Client: The target is the universal stress protein from Burkholderia: MYERIFAALDGSRSARLALDEAITLARDSGSLIIALCVVSDTPRIADVDSGYIDQRDPAGLAADEAAIAASDAETAFQLAGVRGIAQTIDACGENVSDVLARAAAEYDADLIVIGTHGRRGVRRLLLGSVAESLVRIADRPVLVVREGARACAGM

The starting minibinder is: DAARRAIERRFESGEDIFIHPFREGGSLLLYVPARAVNRSARRIIRRLARRYPNFRPISRDEFLERLR

Consultant: Every structure and binding outcome here is a computed prediction, not a measurement.

Client: How would E24S/R43S/R47Q fare against the starting design, our first reference?

Consultant: Likely on par. The binder's second helix gives up its salt bridges from R43 and R47 to target E3. Q47 instead hydrogen-bonds to target Y2, D28 and the L25 backbone, which may compensate.

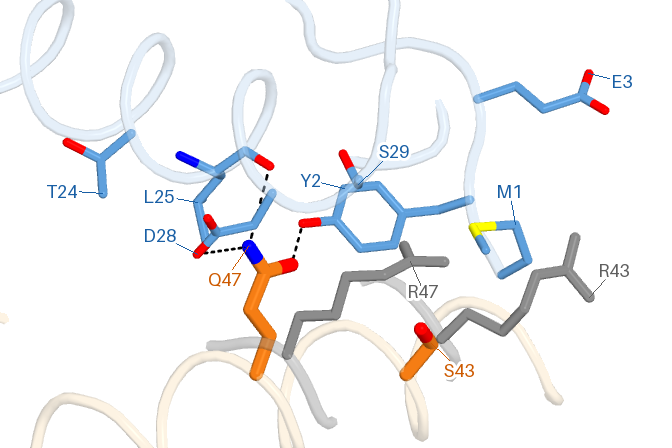
R47Q and R43S near target Y2, E3 and D28, with old side chains gray, new ones orange and target residues blue. The close-ups each come from a single predicted structure, whose polar contacts are dashed; some don't hold up in repeat predictions, and the text doesn't count them.

Client: Does F22R/E24Q/A41R reduce affinity?

Consultant: No, predicted affinity seems steady. Binder R22 reaches target V145. On the second helix, R41 forms a salt bridge with target D108 but nears the target's positive R140, so attraction and repulsion may cancel.

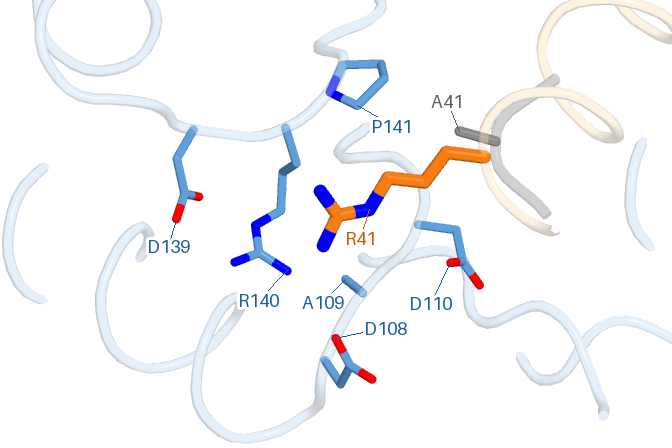
A41R beside target D108, D110 and R140.

Client: Does R66A make the binder stickier?

Consultant: No, less sticky in the prediction. R66, in the binder's last helix, makes a backbone hydrogen bond with target R146. Alanine only grazes that residue, suggesting the arginine helps secure this end.

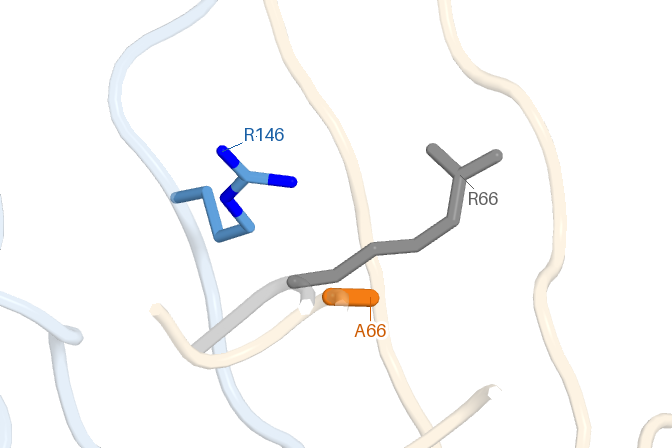
R66A beside target R146.

Client: What does E24P/Y31H/P33K do to binding strength?

Consultant: Predicted strength decreases. In the binder's second strand, H31 keeps the backbone pairing with target V142 but loses tyrosine's packing against it. K33 trades proline's fit against target D139 and R140 for hydrogen bonds to nearby backbone. Either loss could matter.

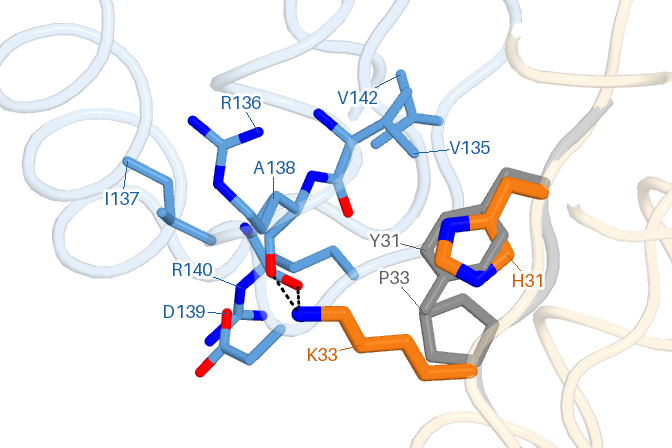
P33K and Y31H near target V135, D139, R140 and V142.

Client: Your verdict on E24D/L30A/L48Q: tighter, looser or the same?

Consultant: Much looser, as modelled. Binder L30 and L48 both rest on target L143, and L48 also on L25. Small alanine and polar glutamine hardly reach them, probably leaving this hydrophobic patch poorly covered.

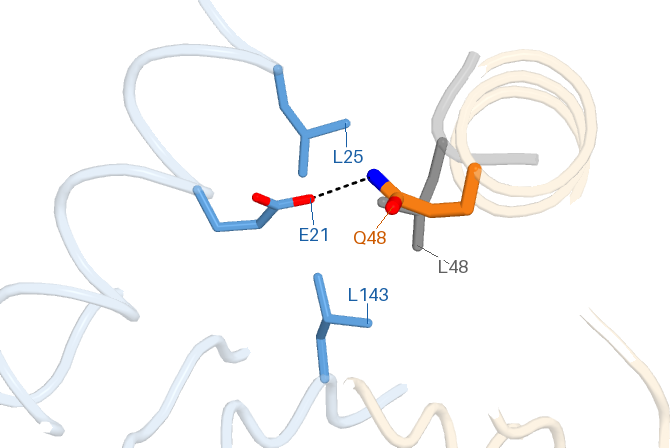
L48Q near target E21, L25 and L143.

Client: How would the binder fare carrying L28F/L29Q/L67Y?

Consultant: Likely far worse than the reference, and it sits differently. F28 keeps leucine's contacts. Q29 retains the backbone pairing with target V144 but loses its side-chain packing, while Y67 leaves target A131, E132 and V144 for L126. Uncovering V144 is a plausible cost.

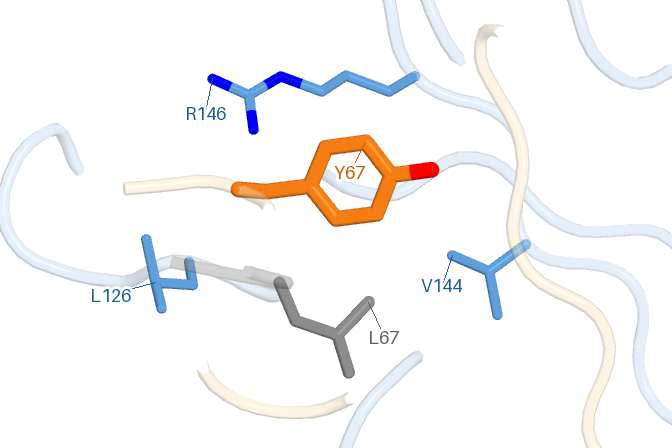
L67Y near target L126 and V144, with the old binder overlaid on the new pose.

Client: Does L29N/P33Q/R43M reduce affinity?

Consultant: Yes, predicted affinity falls sharply, and the binder moves. Again a polar residue at binder position 29 stops nestling against target V144. Q33 loses proline's contacts with target D139 and R140, and M43 cannot form the salt bridge to target E3. The blame may be shared.

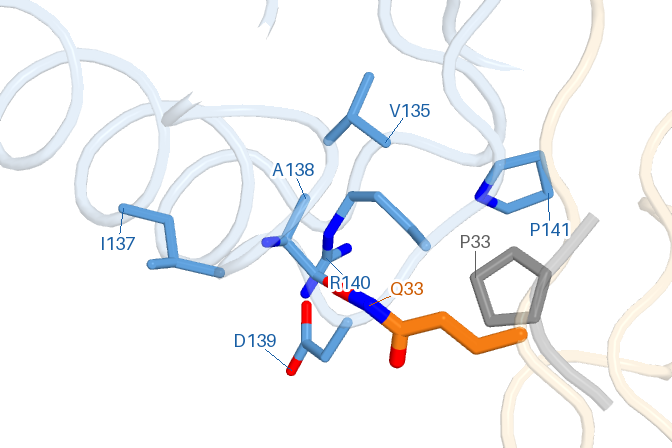
P33Q near target A138, D139 and R140.

Client: Is the binder stickier with R23H/R43W/Y52K?

Consultant: No, it is expected to be less sticky. W43 exchanges the salt bridge to target E3 for contact with target S29. K52 pairs with target E21 by charge, but without tyrosine's ring against it. H23 stays clear of the target, and no swap is isolated.

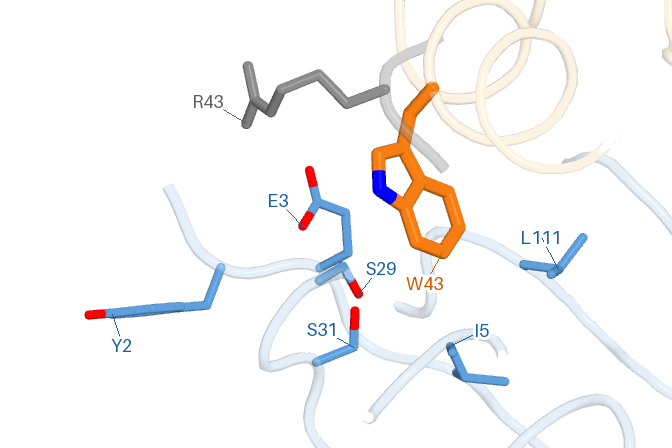
R43W near target E3 and S29.

Client: What is the impact of F22Y/L29M/V32I?

Consultant: Computed binding strength increases, making this mutant the reference. In the binder's first strand, Y22 gains contact with target L17 and V145 and hydrogen-bonds to E21, as phenylalanine's ring cannot. M29 keeps both backbone pairing and hydrophobic contact with target V144. I32 makes no lasting contact. The credit cannot yet be divided.

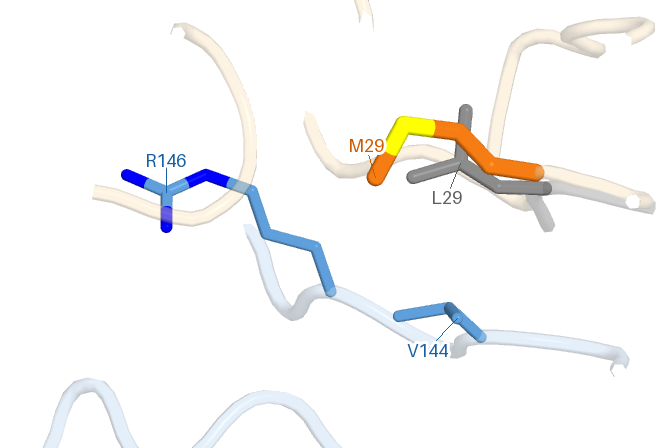
L29M beside target V144 and R146.

Client: Tighter, looser or the same with E24S/I45V/R68Y?

Consultant: Looser, by prediction. At the binder's tip, Y68 gains hydrogen bonds to target E132 and the G128 backbone. But the shorter V45 loses target P141, and loop residue S24 loses target A151. Those losses may outweigh the new bonds.

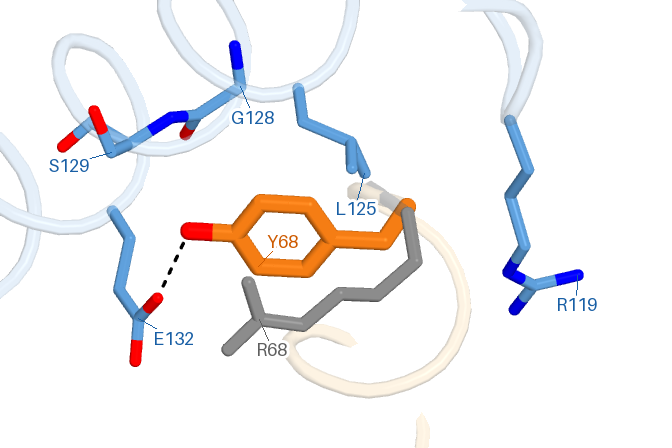
R68Y near target G128, S129 and E132.

Client: How would R23K compare with the reference?

Consultant: Likely far worse, although the charge is preserved. R23, in a binder loop, only brushes target L17. Lysine forms a salt bridge with target E21, while binder Y22 loses its hydrogen bond there. Whether that explains the drop is unclear.

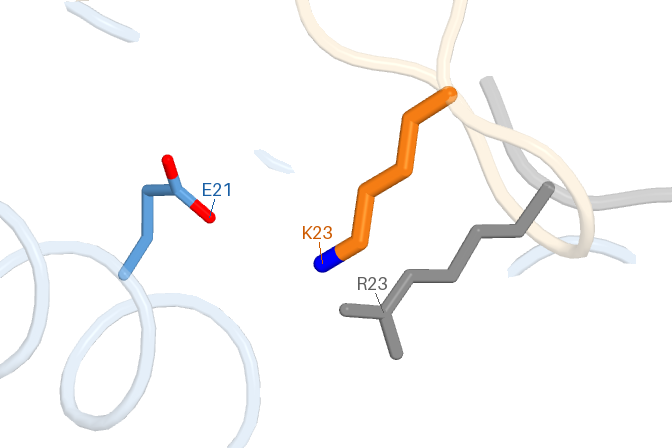
R23K beside target E21, with the old binder overlaid on the new pose.

Client: Does R23H/E24P/P33Y lower affinity?

Consultant: Yes, modelled affinity drops steeply. Y33 leaves proline's place against target D139, R140 and P141 and pairs with the target V142 backbone. Binder M29 now pairs with target R146, so the strand seems to slip out of register. H23 and P24 lie off the target.

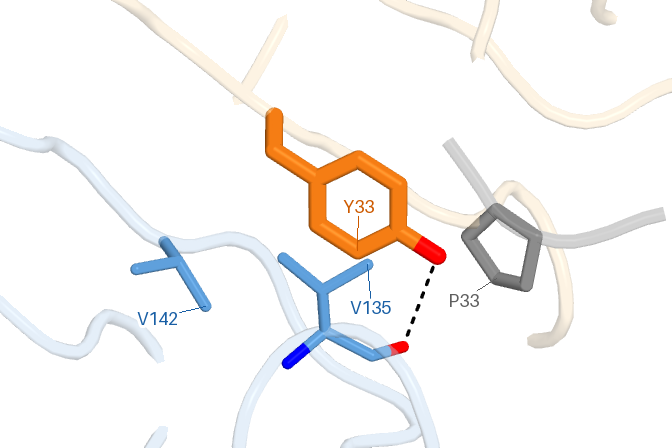
P33Y near target V135 and V142, with the old binder overlaid on the new pose.

Client: Does E24K/R39A/L48K make it stickier?

Consultant: No, far less sticky in the model. K48 abandons target L25 and L143 for a salt bridge with E21, while binder K24 and A39 make no lasting contact. As with glutamine, a polar side chain at 48 seems a poor substitute for leucine, though other swaps accompany both.

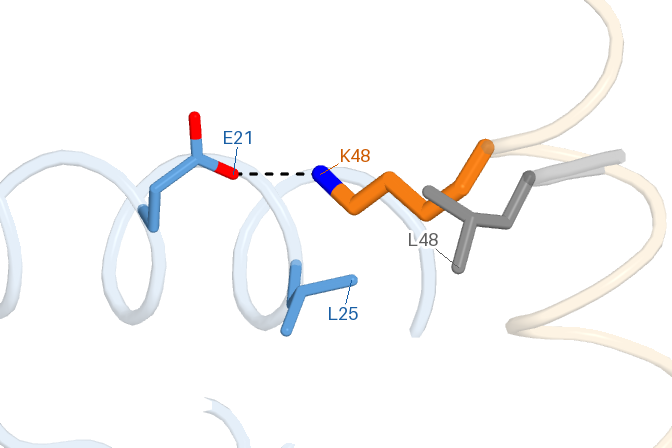
L48K near target E21 and L25.

Client: How does the reversion M29L affect binding strength?

Consultant: Predicted strength decreases. Leucine keeps the backbone pairing with target V144, but its side chain leans on target R146 instead. This suggests methionine contributes to the earlier gain, perhaps because its flexible chain fits better.

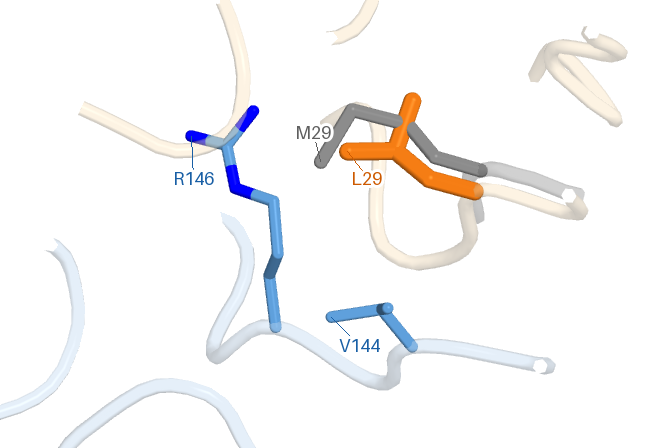
M29L beside target V144 and R146.

Client: Your verdict on P33G?

Consultant: Much looser, as computed. Glycine loses the hold that this binder loop residue has on target D139, R140 and P141. Proline probably supplies both a snug surface and stiffness where the strand ends, and glycine offers neither.

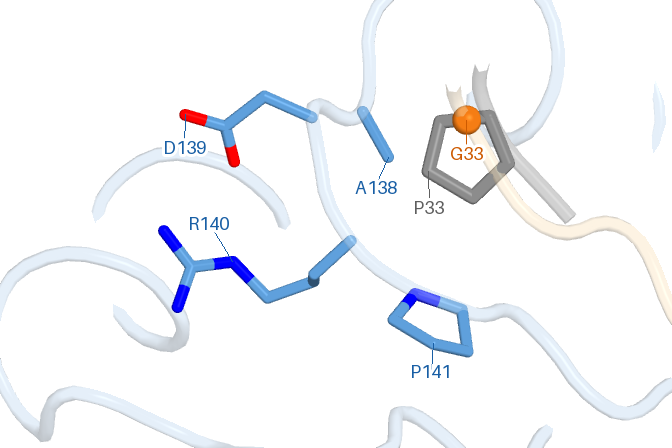
P33G near target D139, R140 and P141.

Client: How would the binder fare with L64F?

Consultant: Likely better, and this mutant becomes the reference. On the binder's last helix, leucine touches target E132, whereas phenylalanine also reaches V135 and R136. The broad ring plausibly covers that target helix more fully. The binder resettles, bringing I32 against target P141 and losing Y22's bond to target E21, which therefore seems dispensable.

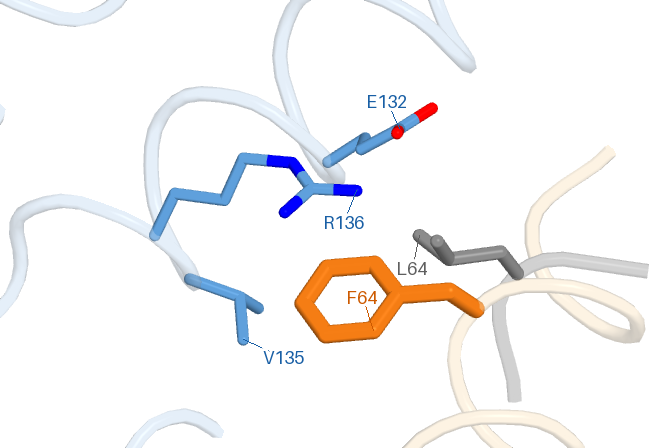
L64F against target E132, V135 and R136.

Client: With F64 in place, does M29L reduce affinity?

Consultant: Yes, predicted affinity decreases. Both residues show the same backbone pairing with target V144, so their own contacts don't explain it. Elsewhere, binder L28 loses target E21 and binder I44 loses target P141.

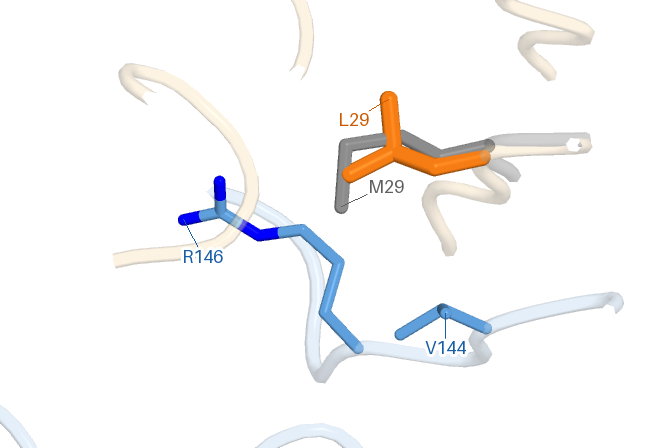
M29L near target V144 and R146.

Client: Does R35S make the binder stickier?

Consultant: No, it is predicted to be far less sticky. R35, in the loop after the binder's second strand, lies along target D139, which serine scarcely reaches. A long, positive side chain probably suits that acidic spot. Binder R50 also loses its salt bridge to target D28.

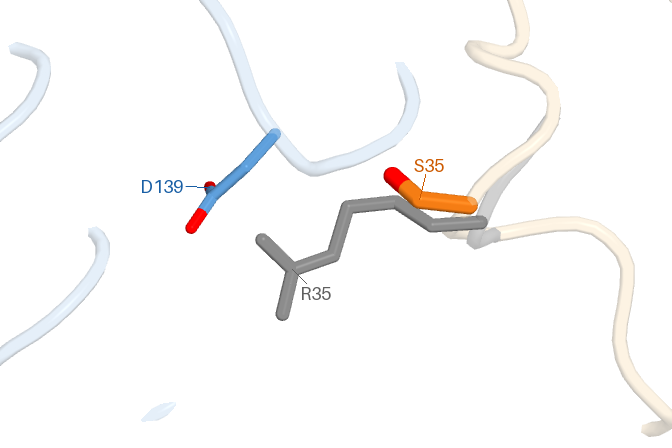
R35S beside target D139.

Client: What does R23K do to binding strength in this reference?

Consultant: Computed strength decreases greatly. Neither side chain holds the target, so direct contacts give no explanation. Binder R50 loses its salt bridge to target D28, and the effect may be indirect.

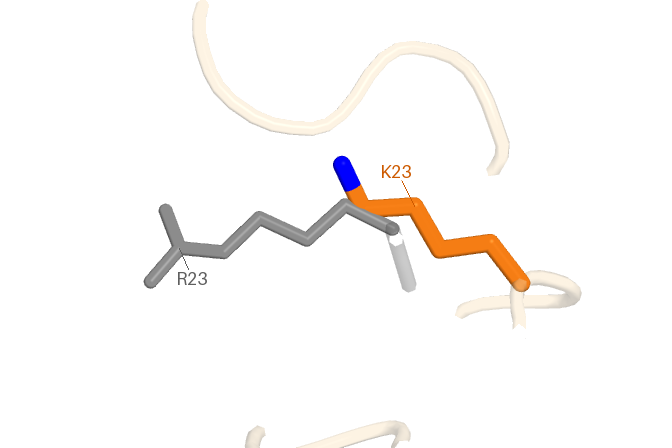
R23K, with the old binder overlaid on the new pose and no target residue close enough to draw.

Client: Which design is best overall?

Consultant: The one carrying F22Y/L29M/V32I/L64F, predicted to bind far better than the start, with a confidently modelled interface: DAARRAIERRFESGEDIFIHPYREGGSLMLYIPARAVNRSARRIIRRLARRYPNFRPISRDEFFERLR

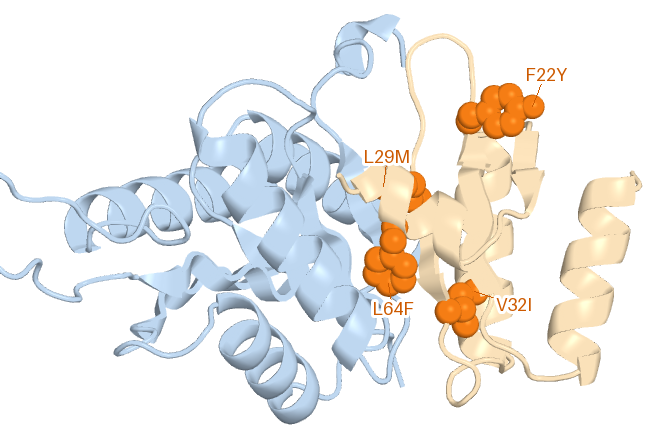
The final complex, target pale blue and binder pale orange, with side chains that differ from the start as orange spheres.

Client: What does this target want from a binder?

Consultant: The predictions favor a strand pairing with target V142 and V144 through binder positions 31 and 29, with methionine preferred at 29 and tyrosine retained at 31. Around it they favor hydrophobic cover: binder L28, L30 and L48 over target L143, and F64 against target E132, V135 and R136.

At the edges, they favor the binder's rigid P33 and long R35 by target D139, and R66 by target R146. Binder R23 is worth keeping too, for unclear reasons. The salt bridges to target E3 appear replaceable.

Avoid glycine at binder position 33, lysine at 23, and shortening 35 or 66. Polar residues at 29 or 48 and alanine at 30 also look unfavorable, though they appear only in combined swaps. A new salt bridge or hydrogen bond seems a poor trade for lost hydrophobic packing.